A glutamate on the face of a helix marks the site studied here, on a tautomerase family protein from Ramlibacter. Around it lie other acidic side chains, a neighboring helix and a proline-containing loop. The binder is an antibody Fv. All structures and outcomes are model predictions, and none has been tested experimentally.

Target: MPYVRIELPPVVSKEAAHRIGDAVHEAMVETIAVPPDDKFQLITQHPAGAIVCTPEYLGVKHTERALFIQIFLAPGRTLQQKRALYAMVARDVARAADVSPSDVLISLVETLRENWSFGDGIAHYTL

Starting design: VH: QVQLVQSGAEVKKPGSSVKVSCKASGGTFSGRNISWVRQAPGQGLEWMGWILPIGSNTNYAQKFQGRVIITADESSNTAYMELNSLKSEDTAVYYCAKRIKIKGKGGRYSYSWALDIWGQGTMVTVSS VL: DIVLTQTPLSLPVSLGDQASISCRSSQSLLSIFGNNYFHWYLQKPGQSPKLLIYKVSNRASGVPDRFSGSGSGTDFTLKISRVEAEDLGVYFCSQTQYNFIYTFGAGTKLELK

Backbone model:
Amino acid sequence: MPYVRIELPPVVSKEAAHRIGDAVHEAMVETIAVPPDDKFQLITQHPAGAIVCTPEYLGVKHTERALFIQIFLAPGRTLQQKRALYAMVARDVARAADVSPSDVLISLVETLRENWSFGDGIAHYTL
Amino acid sequence: QVQLVQSGAEVKKPGSSVKVSCKASGGTFSGRNISWVRQAPGQGLEWMGWILPIGSNTNYAQKFQGRVIITADESSNTAYMELNSLKSEDTAVYYCAKRIKIKGKGGRYSYSWALDIWGQGTMVTVSS
Amino acid sequence: DIVLTQTPLSLPVSLGDQASISCRSSQSLLSIFGNNYFHWYLQKPGQSPKLLIYKVSNRASGVPDRFSGSGSGTDFTLKISRVEAEDLGVYFCSQTQYNFIYTFGAGTKLELK
């Protein structure tokens, strides 16, 4: 089960925020074999000044429309799967948010299976 | 309404190769894997593999590993399945198939996880 | 490796009959999230397979309500309340793994007596 945090600048509407969440989930289903019904997202629209992004990094230029996506998942996906995920998320989120793909920043956090609890204080992935 | 249109029937000799095409019409491939499934005469369905055109990721059934090559060309909305070292037992109809989004109530989309759209099939005959 | 076993392989019927087709999986298809990624297809003579039922019990678009699916884990059933001529053909059960590996049953031919 992946867990997703989506950090949006103030220019992104609530309607667009839902489309962005759907775009991320669809990309995870298609590229990293996430079950379609396993959707767990936190979507936060931040006030002006709360998101700080360097204007240029590694040859990529960023604007005030930059948004951040953090995906927590169990280990085991290949580099090829991750590259496809980044490409699809960047394309589809940029379309949904009306931003450049350059403003879509992604981080994957691989989390050992023993480090998950989905409620009731149980380590569900160790059972 | 997306349709998958496949190349025409082929007759091949044992030991040769075949390359079947699958073109998306009335829409695009984009964002979903394209699967290949075959059916020998009078037999059931057998999944061969898929390609995800973005990133060119593939997954092949173990039975076909080393003999099948699945590729895609996003600019032409066409996927290809190449099967090498053909034998008479490779005589079959070859289908491409894909998933589509299912429109739910309230305008939200979901997935079936099944193969929703199938090409018309391509008969490949390997004569001994 | 998941094996799907359909019974019967041939099902002779008269029009208007009820029909029931079973499919058994060699392994449970129930995910830890409570989903069964199990489907039914119909293939009419000379045609491509068409999705009939997805995720056990959901009818695909345009599929009449005389078709119903049920089951969980290892045992699944397709029922047709009143067979019509357009329902004749070969029925395949199928499962989808999370990495989009598909397996199919051998098929059940629904045919007139």

Numbering is sequential along each chain. Binder residues are marked heavy or light, and all others belong to the target. Each mutant is compared with the parent, the best design so far.

## Mutant 1

With heavy Gly31Lys and heavy Asn57Arg, predicted binding is weaker. In the parent, heavy Gly31 grazes Glu30, Met88 and Arg91, while heavy Asn57 hydrogen-bonds to Gln80. The mutant has no reliable pose. A lysine near Arg91 may be repelled, or the arginine may fit poorly, but the effects cannot be separated.

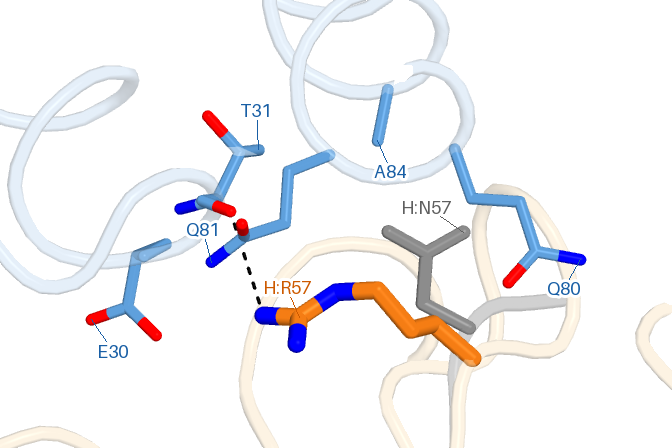
Heavy Asn57Arg near Thr31, Gln80, Gln81 and Ala84, with the old side chain in gray, the new in orange and target residues in blue. These views use one predicted model apiece and draw its polar contacts as dashes; the text counts only contacts that most of the models share.

## Mutant 2

Light Tyr98Arg is predicted to destabilize the complex. The tyrosine only brushes Ala33, and the mutant cannot be placed with confidence. A flexible, charged side chain may suit this nonpolar stretch of loop less well than a ring.

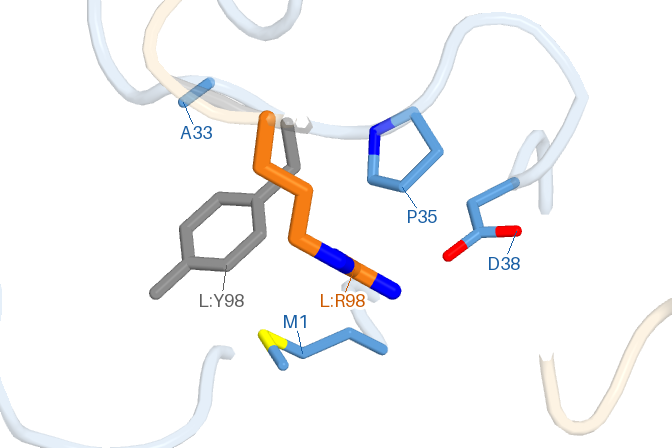
Light Tyr98Arg near Met1, Ala33, Pro35 and Asp38.

## Mutant 3

Heavy Arg32Asp with heavy Gly55Val weakens predicted binding. Heavy Arg32 forms a salt bridge with Glu30, and heavy Gly55 lies at the edge of Gln80. The new pose is uncertain. Setting an acid against Glu30 is a plausible cause, though the valine may also strain its loop.

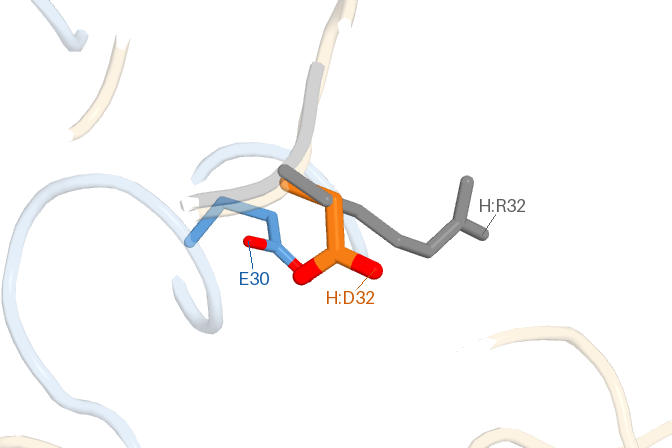
Heavy Arg32Asp near Glu30, with the mutant laid onto the parent's pose.

## Mutant 4

Together, heavy Asn57Asp and light Ile32Thr are predicted to destabilize the complex, and no dependable pose emerges. Aspartate lacks the amide hydrogen-bond donor that asparagine offers Gln80, while threonine has less nonpolar surface than the isoleucine resting on Tyr125. Either change could be responsible.

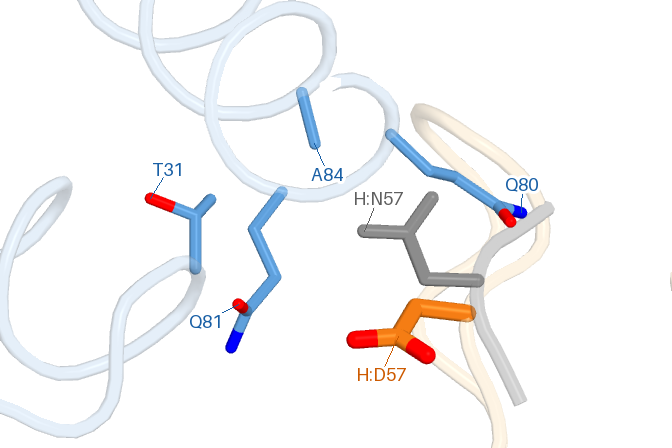
Heavy Asn57Asp near Thr31, Gln80, Gln81 and Ala84.

## Mutant 5

For heavy Leu52Ile plus heavy Arg108Tyr, predicted binding is weaker. The leucine sits against Glu30, Thr31 and Met88, and the arginine pairs with Asp22 despite lying near Lys39. Altered branching or the missing charge could matter, but the pose is too uncertain to tell.

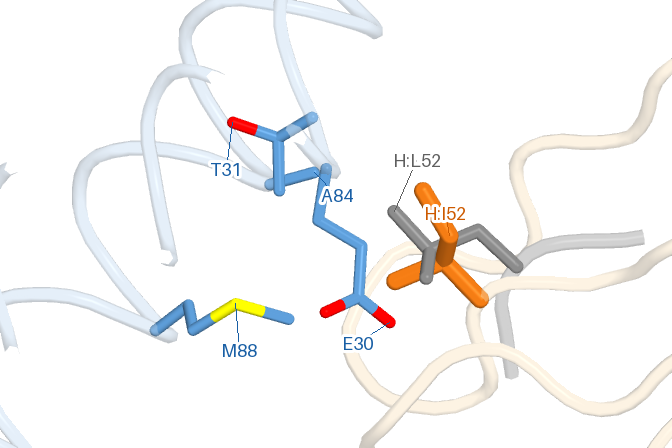
Heavy Leu52Ile near Glu30, Thr31, Ala84 and Met88.

## Mutant 6

Heavy Arg32Tyr and light Phe33Leu give weaker predicted binding, with no trustworthy pose. The pair removes both a positive charge beside Glu30 and a ring that contacts Met1, Asp38 and Tyr125. Neither loss is tested alone.

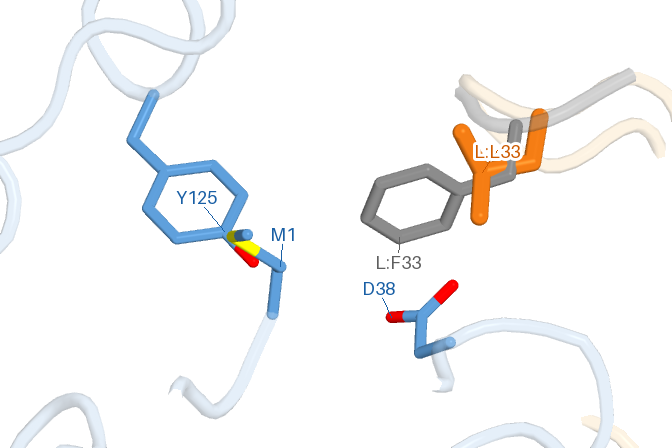
Light Phe33Leu near Met1, Asp38 and Tyr125.

## Mutant 7

Combining heavy Gly55Ser with heavy Arg108Ser is predicted to destabilize the complex, and the placement is unresolved. Serine cannot reproduce the arginine's salt bridge to Asp22. Heavy Gly55, near Gln80, may also be needed for backbone flexibility, so the cause stays open.

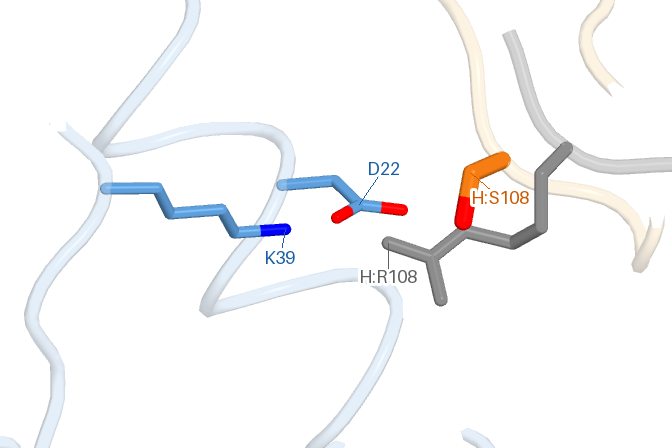
Heavy Arg108Ser near Asp22 and Lys39.

## Mutant 8

With heavy Gly31Asp and light Phe33Tyr, predicted binding is stronger. The aspartate rests against Arg91, a complementary charge that the glycine only grazed. The tyrosine leaves the phenylalanine's contacts with Met1, Asp38 and Tyr125 to lie against Asp37 and hydrogen-bond to its backbone.

Elsewhere, heavy Gly55 gains a backbone hydrogen bond to Gln80 and heavy Trp113 reaches Val29, while heavy Arg32 comes close to the like charge of Arg91. Hydrogen bonds from heavy Asn33 to Glu30 and from heavy Asn57 to the Gln80 backbone disappear, as does the salt bridge from heavy Lys101 to Glu26. Neither mutation can take sole credit, and both pass into the new parent.

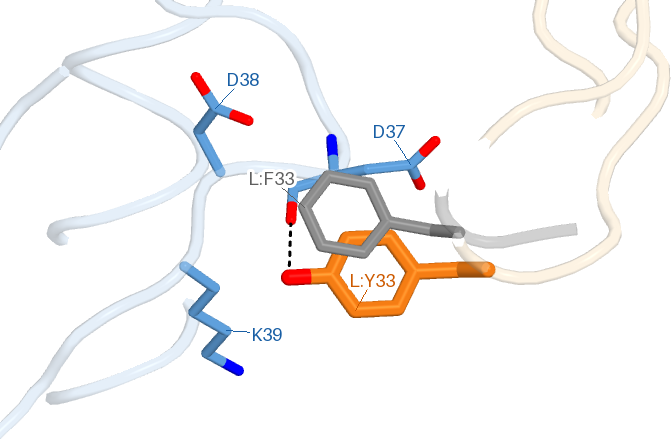
Light Phe33Tyr near Asp37, Asp38 and Lys39, with the old binder laid onto the new pose.

## Mutant 9

Light Tyr98Phe leaves predicted binding about the same. In this parent the tyrosine lies against Ala33 and Pro35, whereas phenylalanine only skims Ala33. Heavy Lys101 regains its bridge to Glu26, possibly offsetting that loss. The hydroxyl appears dispensable, but the parent keeps its tyrosine.

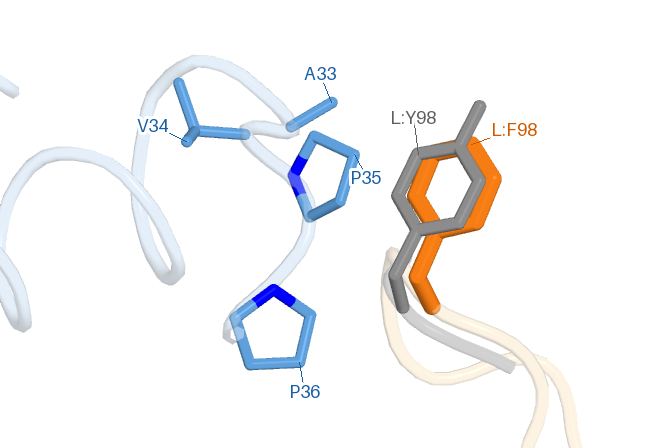
Light Tyr98Phe near Ala33, Val34, Pro35 and Pro36.

## Mutant 10

Heavy Asn57Leu is predicted to stabilize the complex greatly. The asparagine by now makes only glancing contact with Thr31, Gln80, Gln81 and Ala84, while leucine fits closely against them. This patch probably favors a nonpolar side chain that covers its methyl and methylene groups, consistent with the weaker predictions for mutants carrying arginine or aspartate here.

Heavy Ile54 also gains contact with Arg91, heavy Tyr111 meets Pro36, and light Tyr33 hydrogen-bonds to Asp38. Heavy Arg32 no longer crowds Arg91, though heavy Leu52 loses Thr31 and Met88. This mutant becomes the parent.

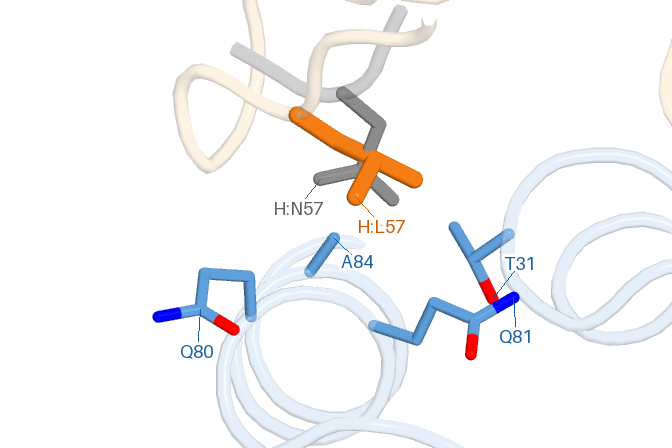
Heavy Asn57Leu near Thr31, Gln80, Gln81 and Ala84.

## Mutant 11

After light Asn35Ala, predicted binding is essentially unchanged. The asparagine's hydrogen bond to Asp37 is lost, and alanine makes no lasting target contact, while heavy Trp113 picks up Val29. The bond seems to contribute little overall, perhaps because water can replace it. The mutation is not carried forward.

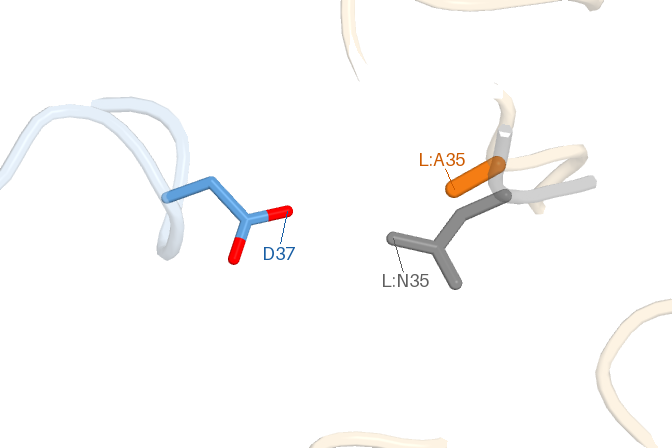
Light Asn35Ala near Asp37.

## Mutant 12

Heavy Asp31Tyr with heavy Arg99Tyr makes predicted binding much weaker. Heavy Tyr31 lies against Arg91, which the aspartate only brushes in this parent. Heavy Tyr99 contacts and hydrogen-bonds to Glu30, replacing the arginine's salt bridge. Heavy Arg32 trades a bridge to Glu26 for one to Asp92, and heavy Leu52 recovers Thr31 and Met88. Heavy Ile54 loses Arg91, and heavy Tyr111 loses Pro36.

A neutral hydrogen bond may be a poor substitute for a charged partner at Glu30, although removing the acid near Arg91 could also contribute. The parent stands.

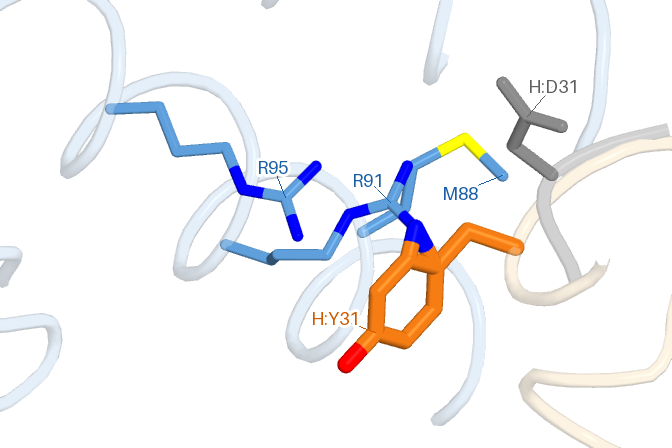
Heavy Asp31Tyr near Met88, Arg91 and Arg95.

## Mutant 13

Heavy Trp113Leu strengthens predicted binding. The tryptophan rests on Pro36, which leucine hardly reaches. Light Tyr98 gains contact with Ala33, and heavy Arg32 loses its packing against Glu30 but keeps the salt bridge. These contacts do not clearly explain the gain, though a smaller side chain may let neighboring loops settle. The leucine joins the parent.

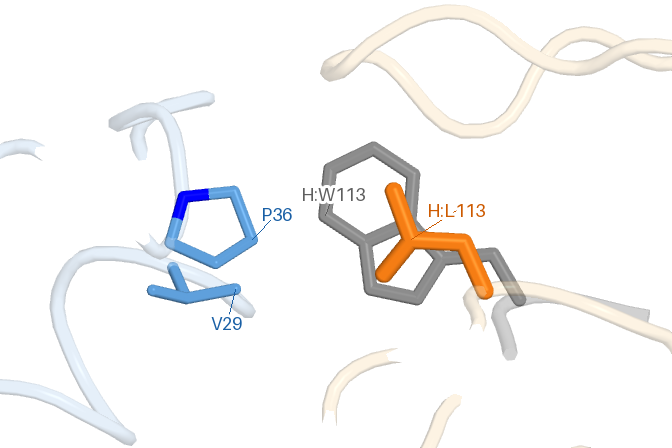
Heavy Trp113Leu near Val29 and Pro36.

## Mutant 14

Heavy Arg32Lys has no clear effect on predicted binding. Lysine preserves the salt bridge with Glu30, while light Phe100 loses contact with that residue. Alongside the mutants carrying aspartate or tyrosine here, this suggests that positive charge matters more than side-chain shape. The parent retains arginine.

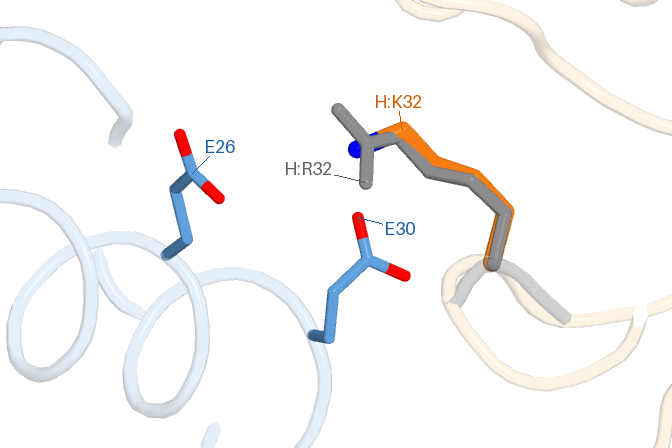
Heavy Arg32Lys near Glu26 and Glu30.

## What the predictions favor

The best design is mutant 13, carrying heavy Gly31Asp, heavy Asn57Leu, heavy Trp113Leu and light Phe33Tyr. Its interface is modelled with confidence, and its predicted binding is much stronger than that of the starting design.

Final design: VH: QVQLVQSGAEVKKPGSSVKVSCKASGGTFSDRNISWVRQAPGQGLEWMGWILPIGSLTNYAQKFQGRVIITADESSNTAYMELNSLKSEDTAVYYCAKRIKIKGKGGRYSYSLALDIWGQGTMVTVSS VL: DIVLTQTPLSLPVSLGDQASISCRSSQSLLSIYGNNYFHWYLQKPGQSPKLLIYKVSNRASGVPDRFSGSGSGTDFTLKISRVEAEDLGVYFCSQTQYNFIYTFGAGTKLELK

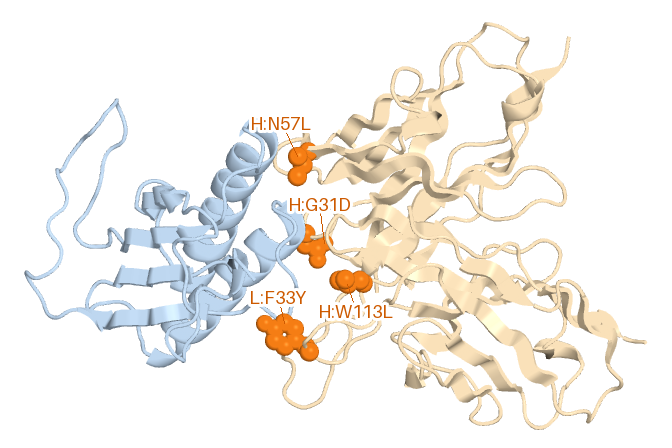
The final complex, with the target in pale blue, the binder in pale orange and side chains that differ from the start as orange spheres.

The predictions favor positive charges along the acidic helix. Heavy Arg32 and heavy Arg99 pair with Glu30, heavy Lys101 with Glu26, and heavy Arg108 with Asp22. Lysine serves about as well as arginine at heavy position 32.

Beside these charges, aliphatic side chains are favored. The clearest case is heavy Leu57 against Thr31, Gln80, Gln81 and Ala84, accompanied by heavy Ile54 against Ala87, Met88 and Arg91. Arg91 also hydrogen-bonds to heavy Ser30 and has heavy Asp31 nearby.

Aromatic rings cover the stretch from Val29 to Asp38: heavy Tyr111, light Tyr98, light Phe100 and light Tyr33, which also hydrogen-bonds to Asp38. More bulk is not always useful, since leucine is preferred to tryptophan at heavy position 113, and the hydrogen bond from light Asn35 appears optional.

The predictions argue against arginine at light position 98. Less firmly, because the evidence comes from paired mutations, they also disfavor a charge at heavy position 57 and removal of the positive partners of Glu30 or Asp22.